The target is an Abi family protein from Enterobacterales, or possibly one domain of it: MPTTLYSKPYRTPADLINDLKSKKLEFLDEAEAENTLSQISYYHFKIYLHPLLDPASPGGKHYRKDEYFEYGVELYRFDEKLRVLLFGVIARRLC

The starting binder is a nanobody of 122 residues: QVQLVESGGGLVQAGGSLRLSCAASGSISSLFAVGWYRQAPGKQRELVAVIANTGTTKYADSVEGRSTISSDNAKNTVYLQLSSLKPEDTAVYYCNAKPKLGERRGGQYSYWGQGTQVTVSS

Here is the predicted structure of the unmutated complex.
């Protein structure tokens, strides 16, 4: 039985969105972003936001102007689909 | 490469309406989002409205309730309908296209049109 272990500090989807906004990330639809963050592990998801960071920003921690959370979701969903396709190929070979 | 051509700007009286058009050289369904930005003299360029490939829209507070962004995929065109225009809406309006992440090339994060002037007289 997998559990989502508490990792400190725990942040609600709303807290995560506020943190990302403080780093200048924009959102097309915050309600849908909140829903997405309630269904996925942020610690895995945040890797897909790294390409949106502005390395010239203070400390390299702010996002480039006009970057959207939904870009990260697009990359996450693409990678998810790739994993499913690869798993399907492996399963077919074993059968 | 995406080329964007704006049209529909002009002089209009306060309280009037305009429809801005942004024609794209490629299929707009291959883009992540298309948006409208504006820049008034001495001010920074600001978002007006954006429409994503999912159909999701976002509006700046200053135009919410009196603007509509829409797309016509068959014509590869995105429209911005502005109504109840105010002198404060006077600016150059720019179309912006954002490619999907897999189609970004050489650090190209967005494409801009040349802009269309909107002038609202009192």
């Amino acid at each position: 039985m997998p559990t989502t272990l508490y990792s400190k500090p725990y942040r609600t989807p709303a807290d995560l969105i506020n943190d990302l906004k403080s780093k200048k990330l924009e959102f097309l639809d915050e309600a849908e972003a909140e829903n997405t963050l309630s269904q996925i592990s942020y610690y895995h998801f945040k890797i897909y936001l790294h390409p949106l960071l502005d390395p010239a920003s203070p400390g390299g921690k702010h996002y480039r102007k006009d970057e959207y959370f939904e870009y990260g979701v697009e990359l996450y969903r693409f990678d998810e689909k790739l994993r499913v396709l690869l798993f399907g190929v492996i399963a077919r070979r074993l059968c | 490469q995406v080329q964007l051509v704006e049209s529909g700007g002009g002089l209009v009286q306060a309280g009037g309406s305009l429809r801005l058009s942004c024609a794209a050289s490629g299929s707009i369904s291959s883009l992540f989002a298309v948006g409208w930005y504006r820049q008034a003299p001495g001010k920074q360029r600001e978002l007006v409205a954006v429409i994503a490939n999912t159909g999701t829209t976002k509006y700046a507070d200053s135009v919410e309730g009196r603007s509509t962004i829409s797309s016509d995929n068959a014509k590869n065109t995105v429209y911005l309908q502005l109504s109840s225009l105010k002198p404060e809406d006077t600016a150059v309006y720019y179309c912006n296209a954002k490619p999907k992440l897999g189609e970004r090339r050489g650090g190209q994060y967005s494409y801009w049109g040349q802009g269309t002037q909107v002038t609202v007289s009192s």

The site on the target combines a helical surface, which includes Tyr71, Glu74 and Leu75, with loops around Leu28 and from Arg64 to Tyr68. The nanobody meets it with Phe32 in CDR1, a few CDR2 residues, framework Tyr37 and much of CDR3. Numbering runs sequentially along each chain and follows no antibody scheme. Every structure here is computed, and every outcome comes from comparing predicted interfaces, with nothing measured.

The first variant changes phenylalanine 32 to isoleucine, alanine 52 to serine and proline 99 to asparagine. Phe32 rests against the target's Tyr68, Glu70, Tyr71 and Glu74, Ala52 in CDR2 grazes Leu28, and the backbone of Pro99 in CDR3 hydrogen-bonds to Tyr71. Engineered into the starting design, these changes are predicted to loosen binding. The variant cannot be placed reliably on the target, so the cause is unclear, though losing the broad ring of Phe32 is a plausible one.

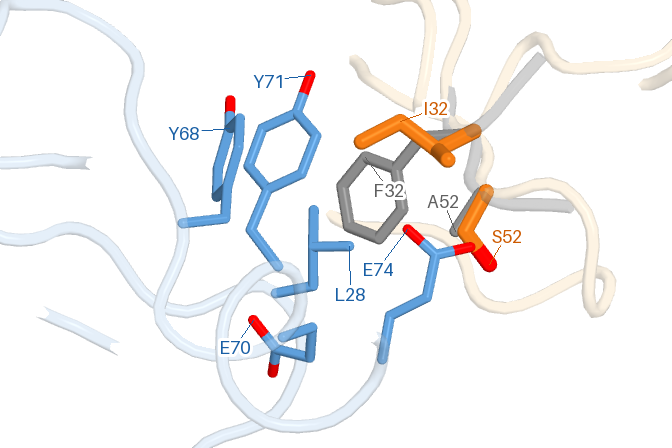
Phenylalanine 32 to isoleucine and alanine 52 to serine, overlaid on the earlier pose near Leu28, Tyr68 and Tyr71, with old side chains gray, new ones orange and target residues blue. Throughout, dashed lines are the polar contacts of just the one model drawn; the text goes by what most predictions agree on, which may be fewer bonds.

Next comes proline 99 to leucine alone, at the residue whose backbone bonds to Tyr71. This variant looks like neither a better nor a worse binder than the starting design. The bond survives, as a backbone contact can when a side chain is swapped. Elsewhere the binder's Lys98 gains a salt bridge to the target's Asp66 while Tyr37 loses its hydrogen bond there, among other shifts that seem to cancel. Proline stays.

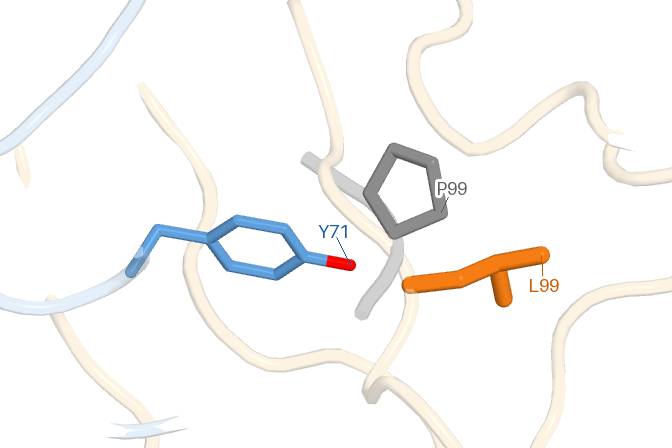
Proline 99 to leucine, beside the target's Tyr71.

Changing phenylalanine 32 to methionine replaces the ring that lies against Tyr68, Glu70, Tyr71 and Glu74. Predicted affinity for the target holds steady. Met32 keeps most of those neighbors, trading Glu74 for Leu28, which suggests that a long, flexible, nonpolar chain can fill much the same space.

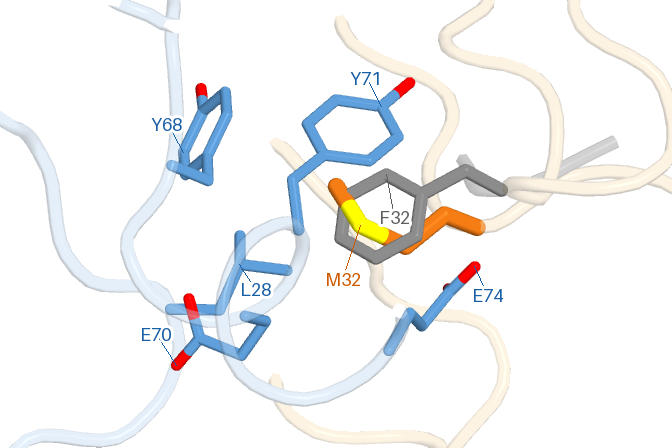
Phenylalanine 32 to methionine, among the target's Leu28, Tyr68, Glu70, Tyr71 and Glu74.

Another variant combines phenylalanine 32 to proline, lysine 58 to glutamate and lysine 100 to tyrosine. Phe32 lies against the patch around Tyr71, Lys58 in CDR2 touches Leu28 and hydrogen-bonds to the backbone of Phe27, and Lys100 in CDR3 only brushes Glu74. The result is a binder expected to grip less firmly than the starting design, with no dependable pose. Proline offers less surface, and glutamate brings negative charge to an acidic loop, but the effects cannot be separated.

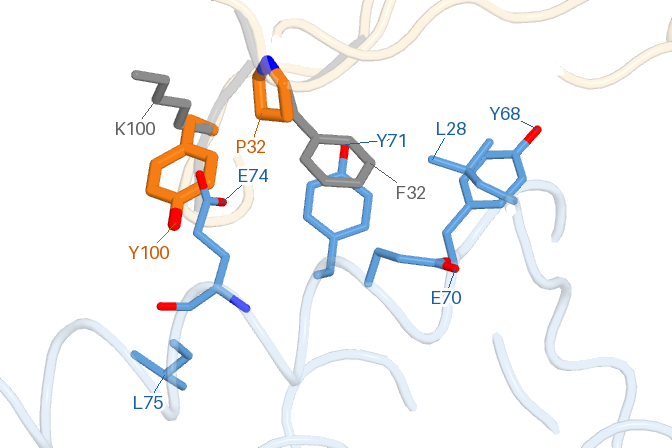
Phenylalanine 32 to proline and lysine 100 to tyrosine, overlaid on the earlier pose near the target's Tyr68, Tyr71 and Glu74.

Threonine 56 to valine comes with lysine 100 to asparagine and glutamine 108 to aspartate. Thr56 in CDR2 leans on Leu28, Lys100 grazes Glu74, and Gln108 in CDR3 has no lasting contact. Built into the starting design, the set preserves predicted binding. Each new residue behaves like the old one, and the binder's Arg45 gains a salt bridge to Asp66. Valine is nearly the shape of threonine, which probably explains why it sits against Leu28 just as well.

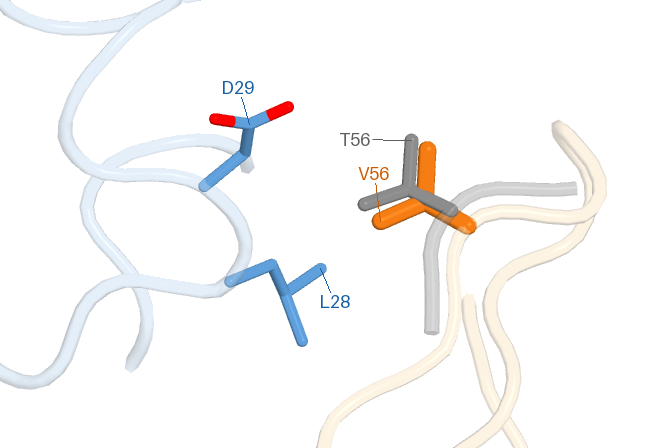
Threonine 56 to valine, near the target's Leu28 and Asp29.

The next variant trims CDR3, changing lysine 98 to alanine, lysine 100 to glycine and tyrosine 109 to glycine. Lys98 lies against Asp66, Lys100 skims Glu74, and Tyr109 rests on Arg64. In the model it looks about as good a binder as the starting design. Ala98 touches Tyr71, and neither glycine holds on to the target. New hydrogen bonds, from the binder's Arg104 to the backbone of Pro51 and from Ser110 to Asp66, may make up for the losses.

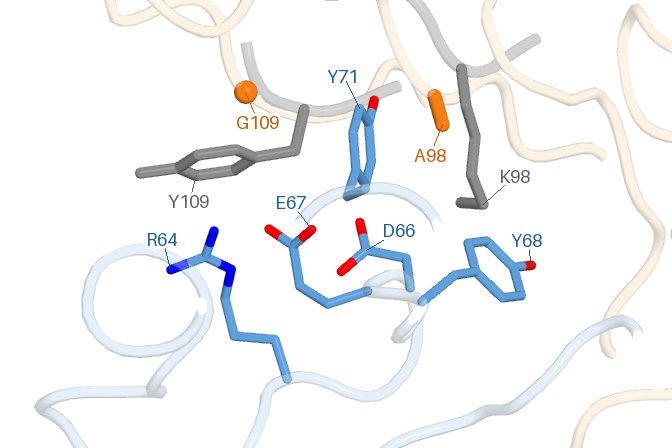
Lysine 98 to alanine and tyrosine 109 to glycine, near the target's Arg64, Asp66 and Tyr71.

Also in CDR3, leucine 101 to phenylalanine is paired with glycine 102 to leucine and glutamine 108 to arginine. Of the old residues, only Leu101 has a steady partner, the target's Leu75. Under these changes, predicted affinity goes up, and the variant becomes the best design so far. Phe101 stays on Leu75, Leu102 reaches Phe78, and Arg108 remains out of contact. Covering more of the helix's hydrophobic face is a likely reason, though no single change can claim the gain.

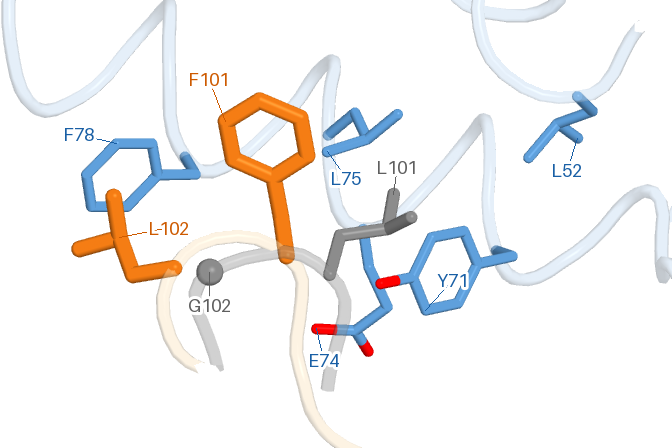
Leucine 101 to phenylalanine and glycine 102 to leucine, near the target's Leu75 and Phe78.

From that design, a variant changes threonine 56 to aspartate, phenylalanine 101 to valine and leucine 102 to glycine. The old residues touch Leu28, Leu75 and Phe78, respectively. This yields a binder predicted to grip less firmly than the best design so far. Val101 contacts Tyr71, Glu74, Leu75 and Phe78, but Gly102 loses touch with the target, and Asp56 sits close to the target's Asp29. Charge repulsion and reduced hydrophobic bulk could both contribute.

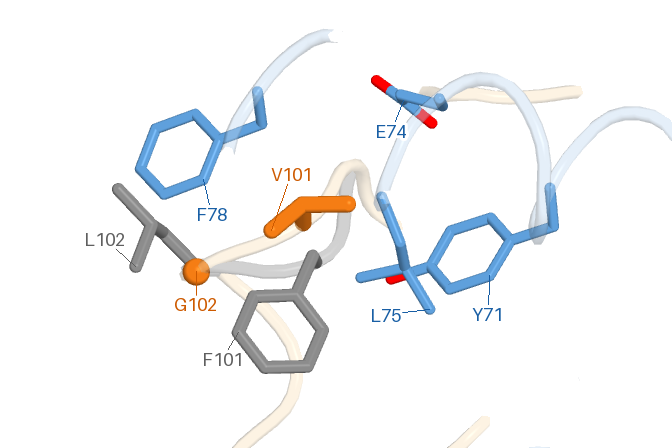
Phenylalanine 101 to valine and leucine 102 to glycine, near the target's Tyr71, Leu75 and Phe78.

Phenylalanine 32 to threonine is then tried with proline 99 to alanine and tyrosine 109 to leucine. In the current design Phe32 touches Leu28, Tyr68, Glu70 and Tyr71, the Pro99 backbone bonds to Tyr71, and Tyr109 grazes Arg64 and Glu67. Together the changes loosen predicted binding a great deal, and the model finds no convincing placement. A small polar residue at 32 is a natural suspect, although it is not tested alone.

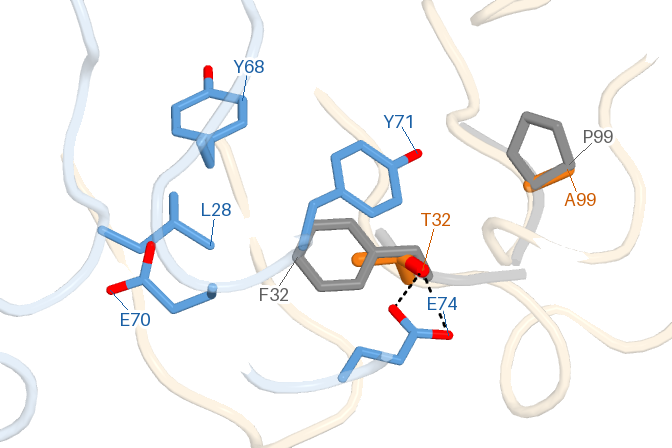
Phenylalanine 32 to threonine and proline 99 to alanine, with the target's Leu28, Tyr68 and Tyr71.

Phenylalanine 32 to arginine is a single change at that same spot among Leu28, Tyr68, Glu70 and Tyr71. The variant looks like a worse binder than the best design so far, and its modelled position is uncertain. Arginine is long like methionine, and there are glutamates nearby, but its charged tip probably fits poorly between a leucine and aromatic rings.

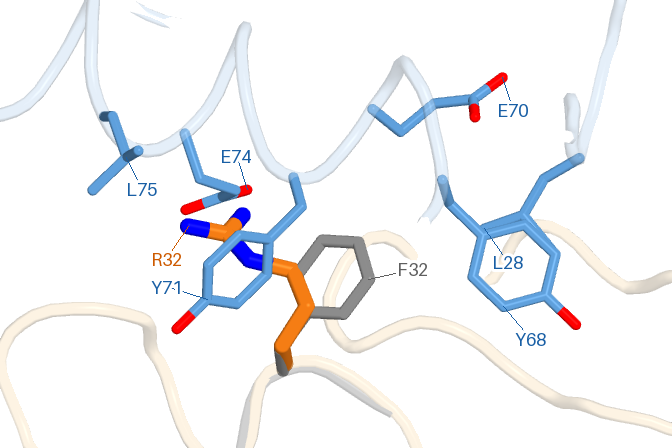
Phenylalanine 32 to arginine, overlaid on the earlier pose near the target's Leu28, Tyr68, Glu70 and Tyr71.

Threonine 56 to lysine puts a positive charge where the binder leans on Leu28. Computed affinity stays level. Lys56 forms a salt bridge with Asp29 in place of the Leu28 contact. Water competes for charged groups at a protein's surface, so the exchange may be worth little, and threonine stays.

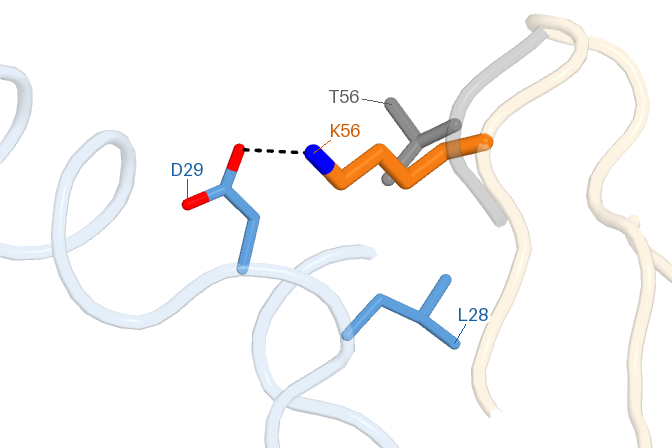
Threonine 56 to lysine, near the target's Leu28 and Asp29.

Lysine 100 to proline alters a residue that now only skims Tyr71. It yields a binder predicted to grip far more firmly, which becomes the best design so far. The contacts do not explain this: Pro100 merely brushes Tyr71 and Glu74, and the binder's Arg104 even loses its hydrogen bond to Tyr71. Proline restricts the backbone, so it may hold CDR3 in a shape that presents Phe101 and Leu102 to the helix.

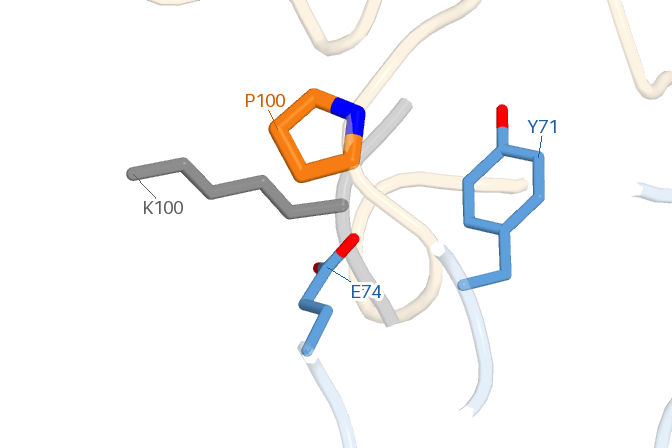
Lysine 100 to proline, beside the target's Tyr71 and Glu74.

With Pro100 in place, a variant changes leucine 31 to phenylalanine, leucine 102 to phenylalanine and arginine 108 to glutamine. Leu102 lies against Leu75 and Phe78, while Leu31 in CDR1 and Arg108 have no regular partner. The combination leaves predicted binding about where it is. Phe102 covers the same target residues, and the other positions still make no steady contact. Either sizable hydrophobic side chain seems to serve at 102, and the arginine at 108 appears dispensable.

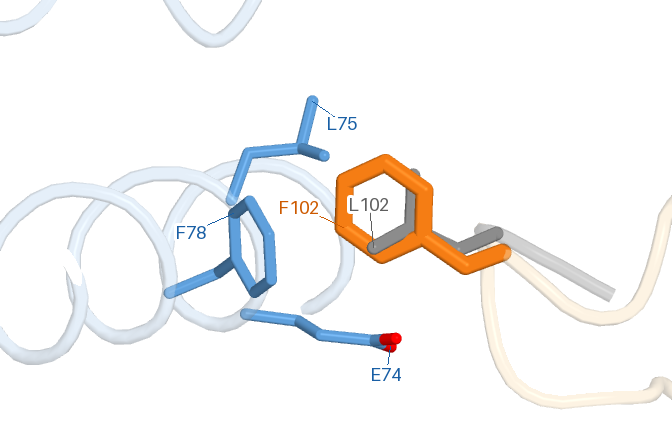
Leucine 102 to phenylalanine, near the target's Glu74, Leu75 and Phe78.

Phenylalanine 101 to leucine restores the original residue. By now Phe101 nestles against Pro51, Leu52, Tyr71 and Leu75, and its backbone hydrogen-bonds to Glu74. The variant's modelled binding looks no better and no worse than that of the best design so far. Leu101 gives up Pro51 and Leu52 but keeps the rest, while the binder's Tyr37 regains its bond to Asp66. The ring's extra reach appears optional, though Phe101 is carried forward.

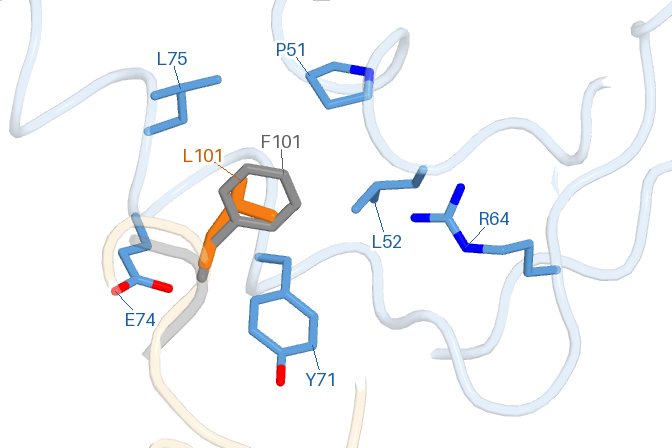
Phenylalanine 101 to leucine, among the target's Pro51, Leu52, Tyr71 and Leu75.

Proline 99 to leucine now returns in the altered loop, where the Pro99 backbone still bonds to Tyr71. Under this change, predicted affinity rises, giving a new best design so far. Leu99 keeps the bond, Tyr37 hydrogen-bonds to Asp66, and the backbone of Leu102 gains a bond to Glu74. The same change made no real difference in the starting design, so context matters. Perhaps, with proline at 100, freeing position 99 lets the loop settle better against the helix.

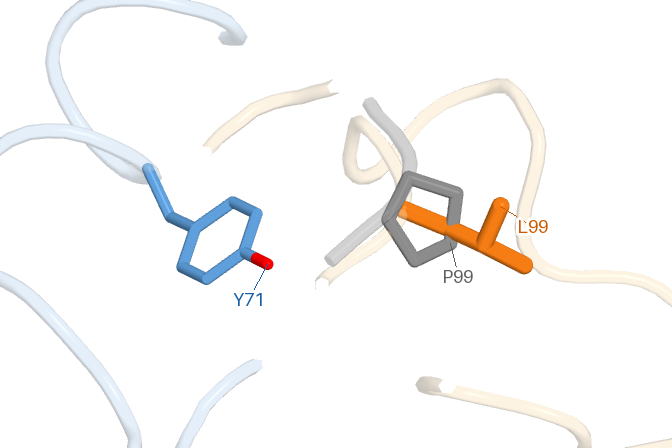
Proline 99 to leucine, next to the target's Tyr71.

Proline 100 to asparagine replaces a residue in only glancing contact with Tyr71 and Glu74. The resulting binder is expected to grip less firmly than the best design so far. Asn100 still grazes Tyr71, but Leu99 loses its backbone bond to that residue, and Phe101 shifts from Pro51 toward Phe78. This fits the idea that proline shapes the loop. It also fits the earlier variants in which asparagine or glycine stood in for an equally unconstrained lysine without evident cost.

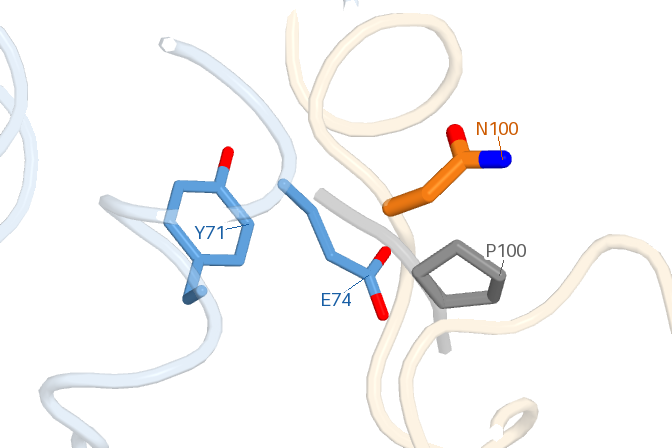
Proline 100 to asparagine, beside the target's Tyr71 and Glu74.

Phenylalanine 32 to valine keeps the side chain nonpolar where it meets Leu28, Tyr68, Glu70 and Tyr71. Introduced into the best design so far, it sharply weakens predicted binding. Val32 reaches only Tyr71, and the binder's Lys58 loses a salt bridge to Glu26. Since methionine was tolerated, the position probably needs length as well as hydrophobicity.

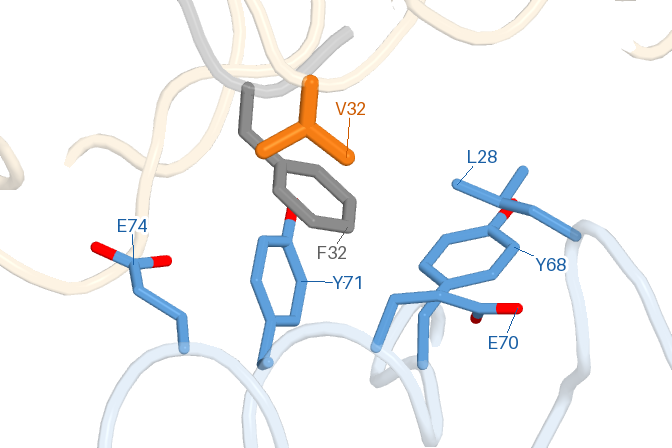
Phenylalanine 32 to valine, among the target's Leu28, Tyr68, Glu70 and Tyr71.

Threonine 56 to asparagine revisits the contact with Leu28. This looks like an equally good binder in the prediction, and threonine is retained. Asn56 turns to Asp29, touching it and forming a hydrogen bond, while Lys58 loses its bond to the backbone of Phe27. As with lysine here, one contact seems simply to replace another.

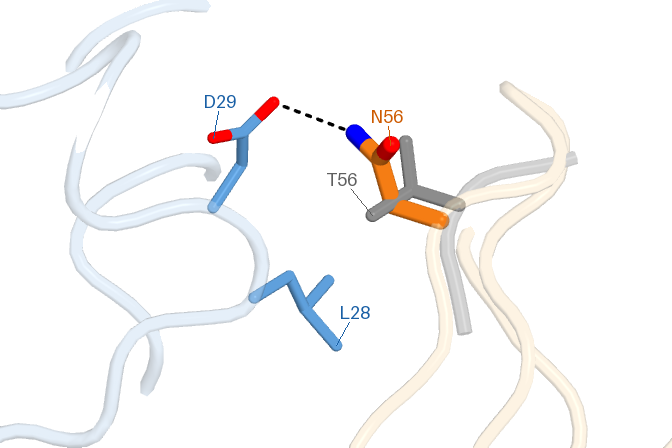
Threonine 56 to asparagine, near the target's Leu28 and Asp29.

Phenylalanine 101 to tyrosine adds a hydroxyl to the ring that sits among Pro51, Leu52, Tyr71 and Leu75. Expected affinity holds steady. Tyr101 keeps those neighbors and the backbone bond to Glu74, so the hydroxyl appears to be accommodated without adding anything.

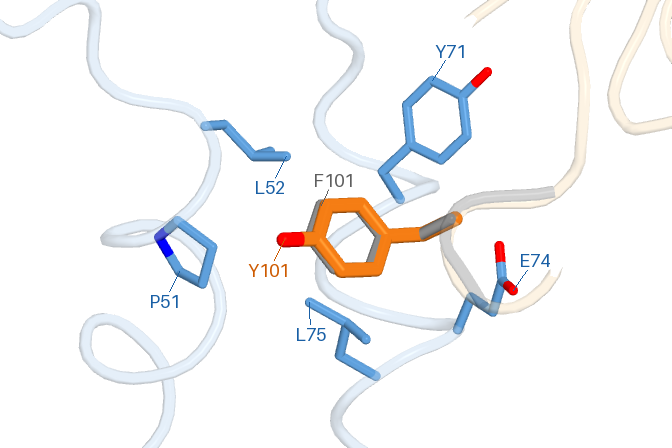
Phenylalanine 101 to tyrosine, among the target's Pro51, Leu52, Tyr71, Glu74 and Leu75.

The best design overall carries proline 99 to leucine, lysine 100 to proline, leucine 101 to phenylalanine, glycine 102 to leucine and glutamine 108 to arginine, all in CDR3. It is predicted to bind far better than the starting design, and its interface is modelled with confidence.

Its sequence is: QVQLVESGGGLVQAGGSLRLSCAASGSISSLFAVGWYRQAPGKQRELVAVIANTGTTKYADSVEGRSTISSDNAKNTVYLQLSSLKPEDTAVYYCNAKLPFLERRGGRYSYWGQGTQVTVSS

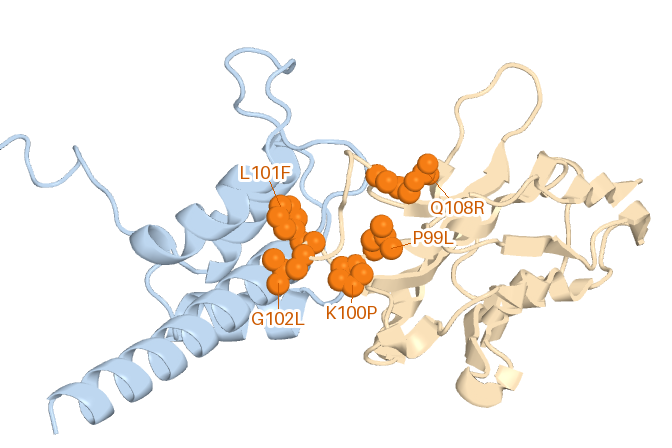
The whole final complex, with the target pale blue, the binder pale orange and the side chains that differ from the start as orange spheres.

For this target, the predictions favor a large, nonpolar side chain at binder position 32, spanning the target's Leu28, Tyr68, Glu70 and Tyr71. Phenylalanine or methionine suits it. In CDR3 they favor proline at 100 with leucine at 99, in a loop whose backbone hydrogen-bonds to Tyr71 and Glu74. That loop should lay hydrophobic side chains on the helix: phenylalanine, leucine or tyrosine at 101 against Tyr71 and Leu75, and leucine or phenylalanine at 102 against Leu75 and Phe78.

Around this core, the final model pairs the binder's Tyr37 with Asp66, Lys58 with Glu26 and Phe27, and Arg104 with Glu67, though none of these is tested alone. Positions 56 and 108 accept a range of residues with little predicted effect. The clearest things to avoid are a short or charged side chain at 32 and the loss of proline at 100. With less certainty, because they appear only in combinations, the predictions also discourage shrinking 101 and 102 together and placing acidic residues near the target's Glu26 and Asp29.